Mutating a minibinder against a bacterial NAD(P)H dehydrogenase (quinone)

The target is bacterial NAD(P)H dehydrogenase (quinone), with the sequence: MSTILVTGASGHLGRLTLRHLLERRPASELVGLARDPEKAADLAALGIEIRTGDYFDPDALTRAFAGVEKVLLVPTHAFTDRQTQHANVIAAAETAGVEQLVYTPIIRKAGSRFELPQVTEPDAFTVQTLAASGLRSTILGHPPYLENLPFYIGSEAFESGVRVPAGDGKVASATRADLAEAQAVVLTERGHEGKTYALHGGPPVSFADVAEILSEIRGTTVRYVPLSEEEYVERMIAGGLPEPAAAFALSWVRAINGGEWDEQPGDLERLLGRTPTTPAEHLRG

The starting binder is: MEALRRRLEAEMEGSSPEEQKVFRKVLEFFEEFEEERDDDEDEEEAFEDFVDEVFETFPPGDRDIAFEFLIRLYGWIGDDDVFDFFWLLLRRR

Computed backbone of the complex, before any changes:
């Protein structure tokens, strides 16, 4: 009997992954790790055991991993001390005798100059820590999520247009649901240990392409309105966002415009056995 | 609440005295807010209301420091991603 544990079970990605795992394995082989198990009661109602996750208590983590063969480490919240938390998970998984750990960093091109605050460095640290461990690792690189598009372009894009820093780079975003399905495939099939995947969705689109898609959905023109970076940040702050949130958003838009995630779907399409959800399909609703 | 307080106190040890003062004030405010809210209340909506109240209560000079606490607090009380926190902020604006 092979027990699979998914961290972050009460969050969107962890929850979706466990639901996809139920389509492939009985609930008795699945464990969710949640900071507050009561927030994962829906999963418990499906028969999935929910264990408490305290990422700063290594002994508690080791106990939580008892009997577990495979772990999916969903990255913890970006502005919590990810490196300490992830190091504790890796060490506890080793101590508990876990055979394989799957981690989902944000995709980064070789030689990339783009820095995502609270993401790039912790991802690199986690991947290096896994490589130095005794665990067999699998790296499932994520693109930006399609669900996060409103954060970059604003919730009023239908009325005011797609207003972002100027650029024509494209992004092959994916839905959380497709990524969760791919994670379930990797966790339930042999042969993925030691591999690194780049789970680009598709097709790649620019922000101007997004405006065209929204125009088709609305039936009237939604404009692409290129801004300077300073104008973009000023608009976000004027709209009530703290400066660090505006800077965080800008860092992602810069990387998109720079083509950080402009590859066609390949690994994701192969893992899913189908074409991933397109930006147009997602945006139409 | 005790585990959250201990974790945040440990994190505050590395912060400046001014930052620690703001962190403690926001934590105390959160504890009072949680004691007063209805158990039936939607947790996400209640947290949104709390965030709005912090920004209304704290002076502009302390708001970036308070924001640093709020974003961490959101990550400590559940398993949601930082983008879910930012989405929550945008939804209210």
């Amino acid at each position: 009997m092979s027990t699979i544990l998914v961290t972050g079970a009460s969050g969107h990605l962890g929850r979706l992954t466990l639901r996809h795992l139920l389509e492939r394995r009985p609930a008795s082989e699945l464990v969710g790790l949640a900071r507050d198990p009561e927030k994962a009661a829906d999963l418990a109602a499906l028969g999935i055991e929910i264990r408490t996750g305290d990422y700063f208590d290594p002994d508690a983590l080791t106990r939580a991993f008892a009997g577990v063969e495979k772990v999916l480490l969903v990255p913890t919240h970006a502005f919590t001390d990810r490196q300490t938390q992830h190091a504790n998970v890796i060490a506890a998984a080793e101590t508990a005798g876990v055979e394989q750990l799957v981690y989902t960093p944000i995709i980064r091109k070789a030689g990339s100059r783009f820095e995502l605050p609270q993401v790039t460095e912790p991802d690199a640290f986690t991947v290096q820590t896994l490589a130095a461990s005794g665990l067999r690792s699998t790296i499932l690189g994520h693109p930006p999520y399609l669900e996060n598009l409103p954060f970059y372009i604003g919730s009023e894009a239908f009325e005011s247009g797609v207003r972002v820093p100027a650029g024509d780079g494209k992004v092959a975003s994916a839905t959380r649901a497709d990524l969760a399905e791919a994670q379930a495939v990797v966790l339930t099939e042999r042969g993925h240990e030691g591999k690194t995947y780049a789970l680009h969705g598709g097709p790649p689109v620019s922000f101007a392409d997004v405006a065209e898609i929204l125009s088709e959905i609305r039936g009237t023109t939604v404009r692409y309105v290129p801004l300077s970076e300073e104008e973009y940040v000023e608009r976000m702050i004027a709209g009530g966002l703290p400066e660090p949130a505006a800077a965080f958003a800008l860092s992602w838009v810069r990387a998109i415009n720079g083509g950080e995630w402009d590859e066609q779907p390949g690994d994701l399409e192969r893992l899913l056995g189908r074409t991933p959800t397109t930006p147009a399909e997602h945006l139409r609703g | 609440m005790e585990a959250l307080r201990r974790r945040l106190e440990a994190e505050m040890e590395g912060s400046s005295p001014e930052e620690q003062k703001v962190f403690r004030k926001v934590l105390e405010f959160f504890e009072e807010f949680e004691e007063e809210r209805d158990d039936d209340e939607d947790e996400e909506e209640a947290f949104e209301d709390f965030v709005d109240e912090v920004f209304e209560t704290f002076p502009p000079g302390d708001r970036d420091i308070a924001f640093e606490f709020l974003i961490r607090l959101y990550g400590w009380i559940g398993d949601d991603d930082v983008f879910d926190f930012f989405w929550l902020l945008l939804r209210r604006r």

All structures and binding effects here are predicted by computer rather than measured.

Problem: What happens when the starting binder receives p.Ile71Val + p.Asp84Gly + p.Phe86Leu + p.Arg93Tyr?

Solution: The calculation strongly disfavors this step. The binder's Ile71 and Phe86 originally both rest against target Phe79, and its Asp84 pairs with target Arg176. Smaller side chains plausibly weaken these contacts, but the variant cannot be placed reliably, so the cause is uncertain.

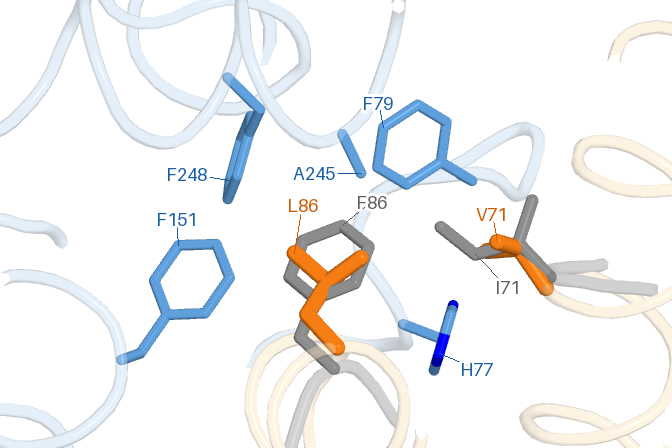
Binder p.Phe86Leu + p.Ile71Val near target His77, Phe79 and Phe151, with old side chains gray, new ones orange and target residues blue. The close-ups each come from a single predicted structure, whose polar contacts are dashed; the discussion ignores those that don't recur across predictions.

Problem: How does p.Gly75Val + p.Phe83Trp + p.Leu90Glu compare with the start?

Solution: It is heavily disfavored. Binder Trp83 keeps the largely aromatic neighbors of Phe83, but Glu90 trades leucine's packing against target Phe151 and Leu241 for a hydrogen bond to the target's Ser155 backbone. Binder Trp76 also leaves target Phe56 and Thr80. Lost nonpolar contact may outweigh the new bond.

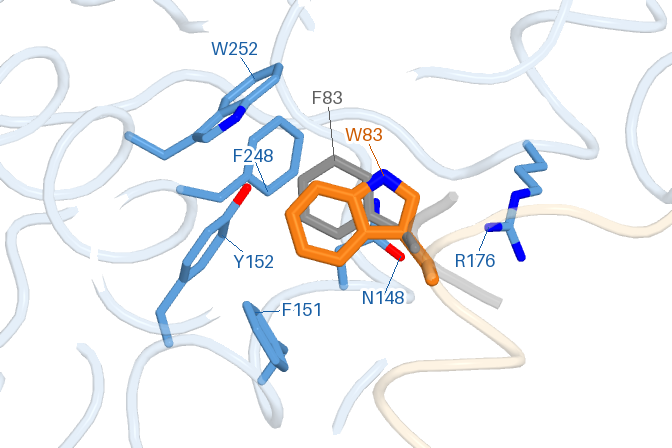
Binder p.Phe83Trp among target Phe151, Tyr152, Phe248 and Trp252.

Problem: What follows from two binder loop mutations, p.Gly78Leu + p.Arg93Tyr?

Solution: The pair is disfavored by the calculation. Binder Tyr93 still meets target Gly240, but Leu78 lacks glycine's backbone hydrogen bond to target Arg35. Next door, binder Asp79 loses contacts with target Gly8 and the Ser10 backbone. Binder Asp80 gains bonds to target His12, apparently too little compensation.

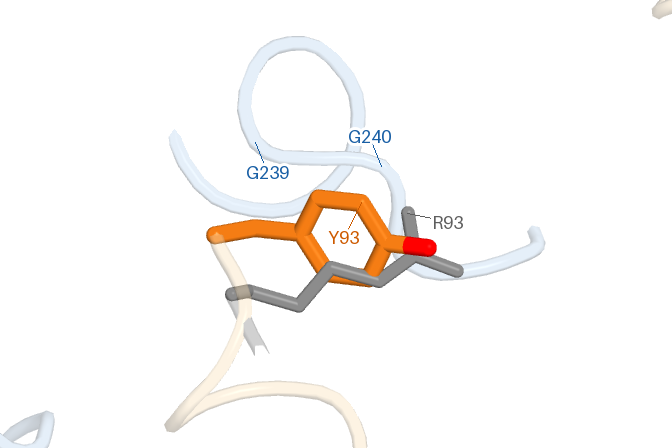
Binder p.Arg93Tyr beside target Gly239 and Gly240.

Problem: How do the binder's fourth and fifth helices respond to p.Phe67Trp + p.Arg72Val + p.Gly75Thr + p.Phe86Trp?

Solution: This variant falls far behind the start, with no dependable binding arrangement. Binder Phe67 normally lies on target Pro242 and Pro244, and Phe86 against target Phe79, Phe151, Ala245 and Phe248. Tryptophan might crowd either site.

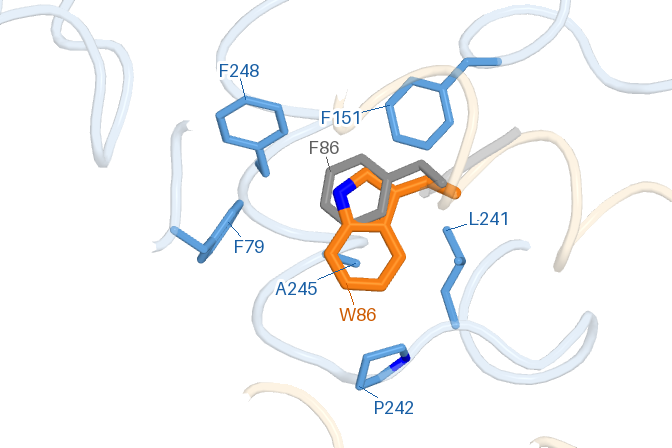
Binder p.Phe86Trp near target Phe79, Phe151, Ala245 and Phe248.

Problem: What is the effect of p.Glu43Asp + p.Gly75Lys + p.Ile77Met + p.Asp79Leu on the binder?

Solution: The calculation weighs heavily against it and leaves its placement uncertain. The binder's loop residue Asp79 ordinarily hydrogen-bonds to target Ser10 and forms a salt bridge with target Arg35. A leucine side chain can do neither, and Lys75 could bring positive charge near that same arginine.

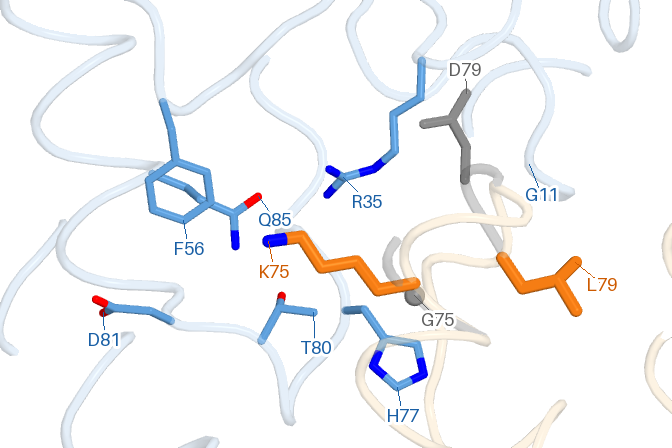
Binder p.Asp79Leu + p.Gly75Lys near target Gly11, Arg35 and His77, with the variant overlaid on the earlier pose.

Problem: What if the binder loop around Asp79 receives p.Gly78Asp + p.Asp80Gln + p.Asp81Val?

Solution: The step is strongly disfavored, and no convincing complex emerges. Binder Asp80 and Asp81 only graze the target at the start, while Gly78 bonds to target Arg35 through its backbone. The contacts explain little, though the loop's shape may change.

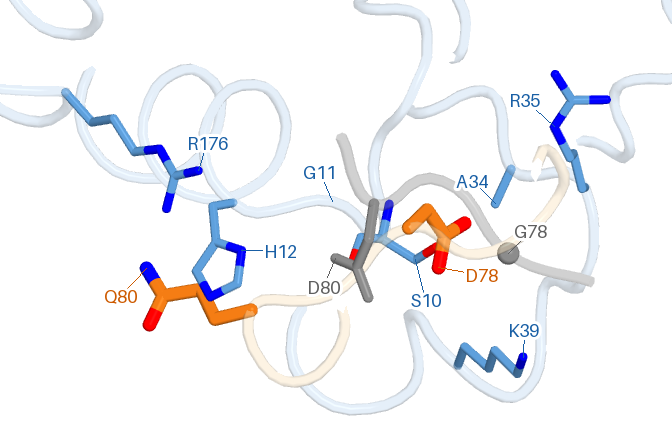
Binder p.Asp80Gln + p.Gly78Asp near target Ser10, His12 and Arg35, with the variant overlaid on the earlier pose.

Problem: How does the binder fare with p.Asp80Phe in that loop + p.Phe83Leu in the fifth helix?

Solution: It is disfavored by a wide margin, without a trustworthy pose. Binder Phe83 occupies a pocket formed by target Asn148, Phe151, Tyr152, Phe248 and Trp252. Leucine may fit it less well than a flat ring, although the bulky Phe80 could also be responsible.

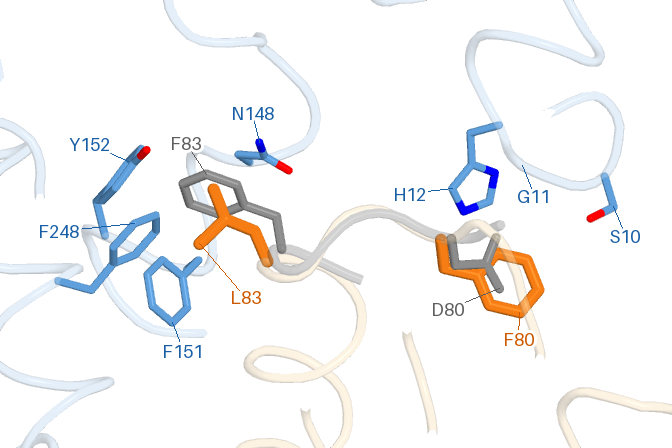
Binder p.Phe83Leu + p.Asp80Phe near target Ser10, His12, Phe151 and Tyr152.

Problem: What does p.Asp79Leu + p.Leu90Tyr do to the binder?

Solution: The calculation strongly disfavors the pair and finds no clear way to seat it. The binder again gives up the carboxylate facing target Ser10 and Arg35, a likely cost. Tyr90 also puts a larger group where leucine meets target Phe151 and Leu241.

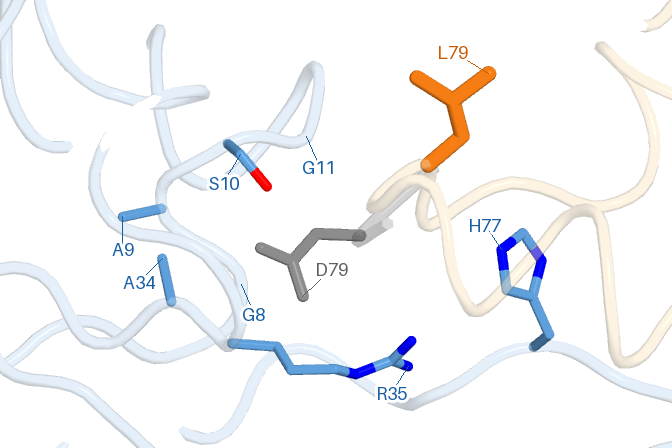
Binder p.Asp79Leu near target Gly8, Ser10 and Arg35.

Problem: What comes of p.Glu43Tyr in the binder's third helix + p.Phe86Met + p.Leu90Gln in its fifth?

Solution: This step is favored, and all three mutations pass into the best design so far. Flexible binder Met86 retains contact with target Phe151, Ala245 and Phe248. Binder Gln90 both leans on Phe151 and hydrogen-bonds to its backbone, a dual role that may explain the gain. Binder Tyr43 abandons a salt bridge with target Lys39, which therefore seems dispensable.

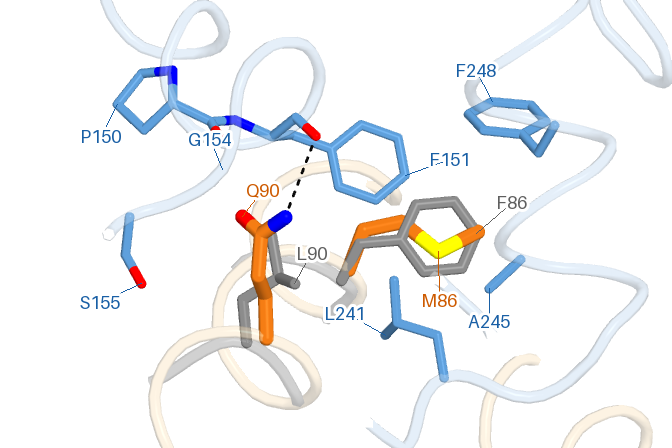
Binder p.Phe86Met + p.Leu90Gln near target Phe151, Leu241 and Phe248.

Problem: On this new background, what does p.Asp64Gly + p.Glu68Ser + p.Arg72Gln do in the binder's fourth helix?

Solution: It is sharply disfavored. Removing binder Asp64 eliminates a negative charge near target Glu243, but also a hydrogen bond to that residue's backbone and contact with target Pro244. Binder Gln72 only brushes target Phe79, where arginine packed. These losses probably exceed any relief from repulsion.

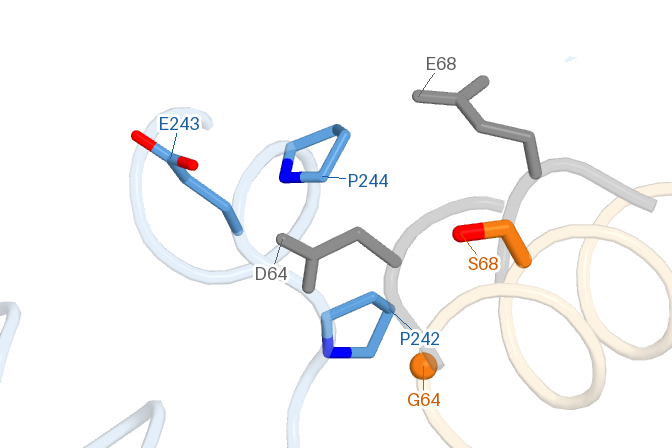
Binder p.Asp64Gly + p.Glu68Ser near target Pro242, Glu243 and Pro244.

Problem: How does the binder variant p.Arg7Gln + p.Phe67Met + p.Asp84Glu + p.Arg93Asp compare with the best design so far?

Solution: The calculation disfavors it. Binder Glu84 preserves the salt bridge to target Arg176, but Met67 reaches only target Pro242, whereas phenylalanine also covered Pro244 and Ala245. Binder residue 7 leaves target Phe56, and residue 93 leaves target Gly239 and Gly240, suggesting several accumulated losses.

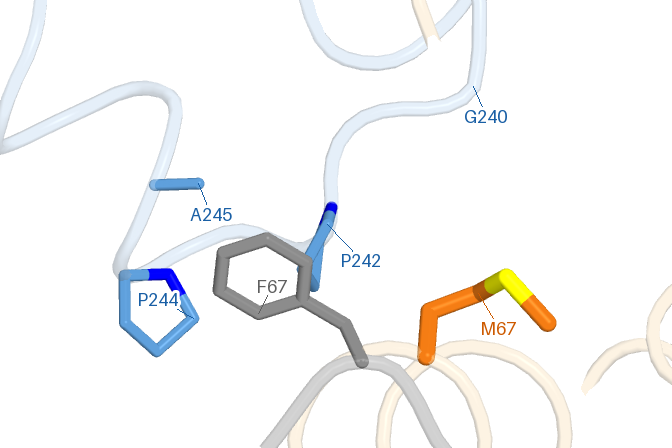
Binder p.Phe67Met near target Pro242, Pro244 and Ala245.

Problem: What happens to the binder with p.Arg7Ala + p.Arg72Tyr + p.Asp79Ser?

Solution: The variant is strongly disfavored. Binder Ser79 hydrogen-bonds to target His12 in place of aspartate's network with target Ser10 and Arg35, and binder residues 77 and 78 lose backbone bonds too. Binder Tyr72 now lies against target Arg35 and Thr80, but this seemingly cannot replace the loop's anchoring.

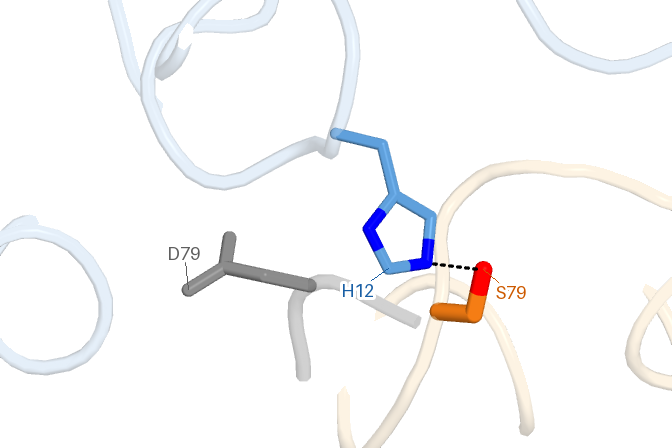
Binder p.Asp79Ser near target His12, with the old binder overlaid on the new pose.

Problem: What about p.Trp76Leu + p.Gly78Thr, where the binder's fourth helix runs into the loop?

Solution: The calculation favors the pair, and both mutations join the best design so far. Binder Leu76 contacts target Phe56 and Thr80 as tryptophan did, and Thr78 keeps the backbone bond to target Arg35. The benefit may be indirect: binder Glu11 gains a bond to the target's Asp81 backbone, and the binder's own Asp81 pairs with target Arg176.

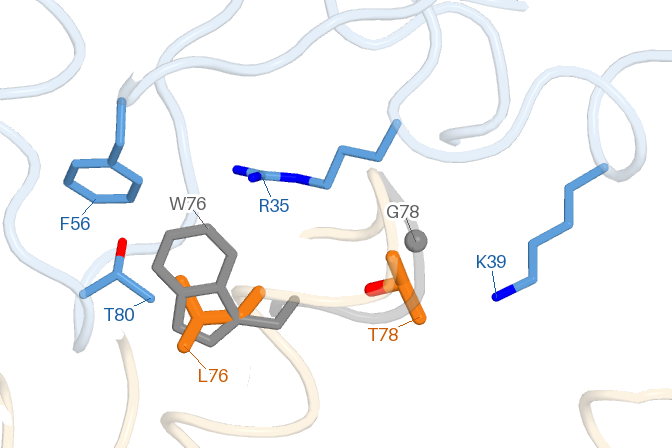
Binder p.Trp76Leu + p.Gly78Thr near target Arg35, Phe56 and Thr80.

Problem: What results from adding p.Tyr74Arg + p.Phe83His + p.Trp87Met + p.Arg93Lys to that binder?

Solution: The set is favored and carried forward whole, despite losing the two contacts just gained. Binder His83 keeps a ring in the aromatic pocket while adding hydrogen bonds to target Asn148 and Tyr152. Binder Met87 extends tryptophan's contact with target Pro150 to Asn148 and Phe151. Binder Lys93 meets target Gly240, while Arg74 remains peripheral. A better match to the partly polar pocket is plausible, but no mutation is isolated.

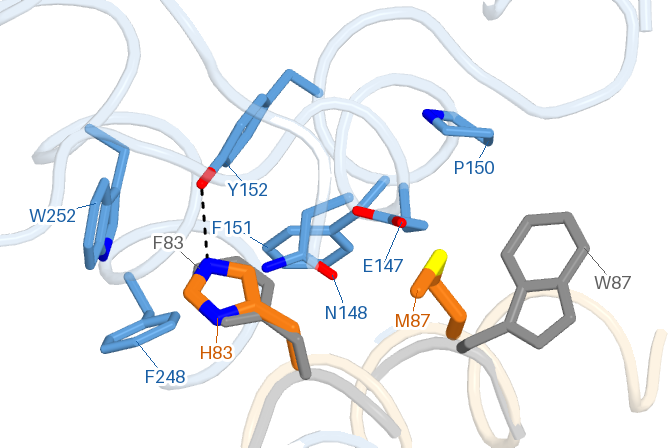
Binder p.Phe83His + p.Trp87Met near target Asn148, Pro150, Phe151 and Tyr152.

Problem: How does the updated binder respond to p.Phe67Lys + p.Asp79Gln + p.Asp81Glu + p.His83Leu?

Solution: It is heavily disfavored, and its pose is unreliable. Binder Gln79 lacks the charge to pair with target Arg35, Leu83 cannot make histidine's hydrogen bonds, and Lys67 puts a charge where phenylalanine covered the target's prolines. Any of these could matter.

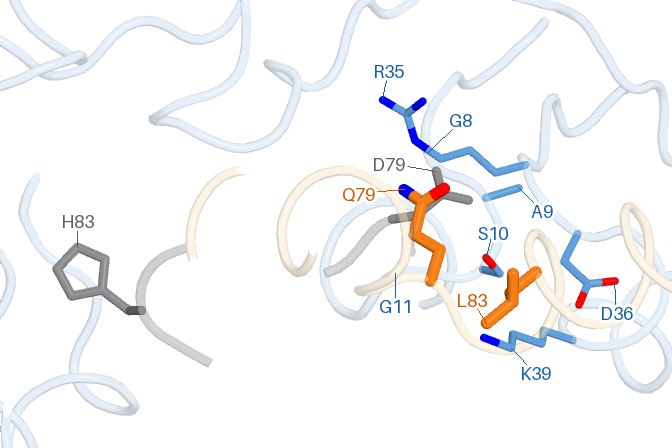
Binder p.Asp79Gln + p.His83Leu with target Gly8, Ser10 and Arg35, the variant overlaid on the earlier pose.

Problem: What do p.Arg7Leu in the binder's first helix + p.Ile71Thr in its fourth produce?

Solution: The calculation puts them far below the best design so far and settles on no firm placement. Binder Ile71 packs against target His77 and Phe79, where smaller, polar threonine may fit poorly. Replacing binder Arg7 could also disturb its contact with target Phe56.

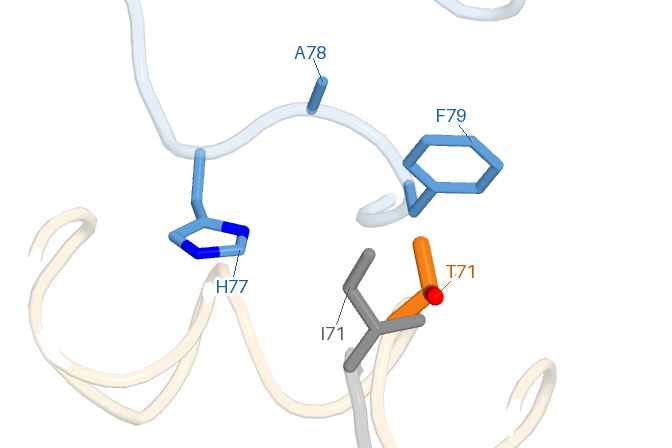
Binder p.Ile71Thr near target His77, Ala78 and Phe79, with the variant overlaid on the earlier pose.

Problem: What is the outcome of p.Asp79Leu + p.His83Leu + p.Phe85Asn + p.Gln90Leu in the binder?

Solution: This step is strongly disfavored, with no credible complex. The leucines remove binder side chains that hydrogen-bond to target Ser10, Asn148, Tyr152 and the Phe151 backbone. Nonpolar surface appears a poor substitute, though the change at binder Phe85, which hardly meets the target, might also affect folding.

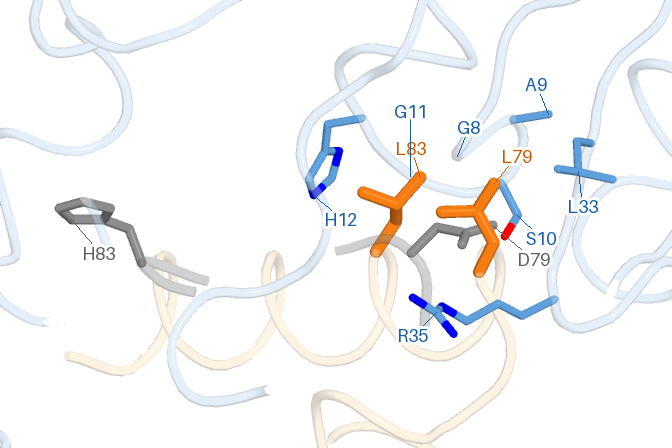
Binder p.Asp79Leu + p.His83Leu with target Ser10, His12 and Arg35, the variant overlaid on the earlier pose.

The overall best design combines p.Glu43Tyr + p.Tyr74Arg + p.Trp76Leu + p.Gly78Thr + p.Phe83His + p.Phe86Met + p.Trp87Met + p.Leu90Gln + p.Arg93Lys. The calculation favors it greatly over the start and models its interface with confidence. Its sequence is: MEALRRRLEAEMEGSSPEEQKVFRKVLEFFEEFEEERDDDEDYEEAFEDFVDEVFETFPPGDRDIAFEFLIRLRGLITDDDVHDFMMLLQRRK

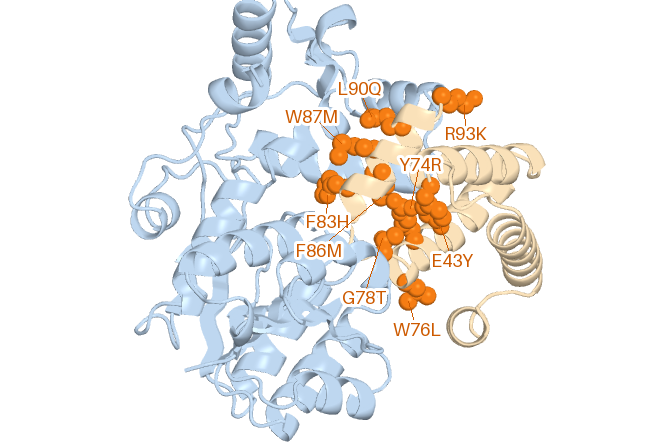
The final complex, with the target pale blue, the binder pale orange and side chains that differ from the start as orange spheres.

What, then, does this target want? The predictions favor aspartate at binder position 79, facing target Ser10 and Arg35, with a neighboring backbone that can also bond to Arg35. Along the binder's fifth helix, they favor histidine at 83 in the partly polar aromatic pocket, an acid at 84 for target Arg176, flexible methionines at 86 and 87 around target Phe151, and glutamine at 90 to reach its backbone. Nonpolar binder residues complete the fit: Phe67 on the target's prolines, Ile71 and Val82 on target His77 and Phe79, and Leu76 on target Phe56.

The predictions argue against removing the charge at binder position 79, placing leucine at 83, shrinking Ile71, or replacing Phe67 or Asp64. Because every step combines mutations, these preferences remain inferences about individual positions.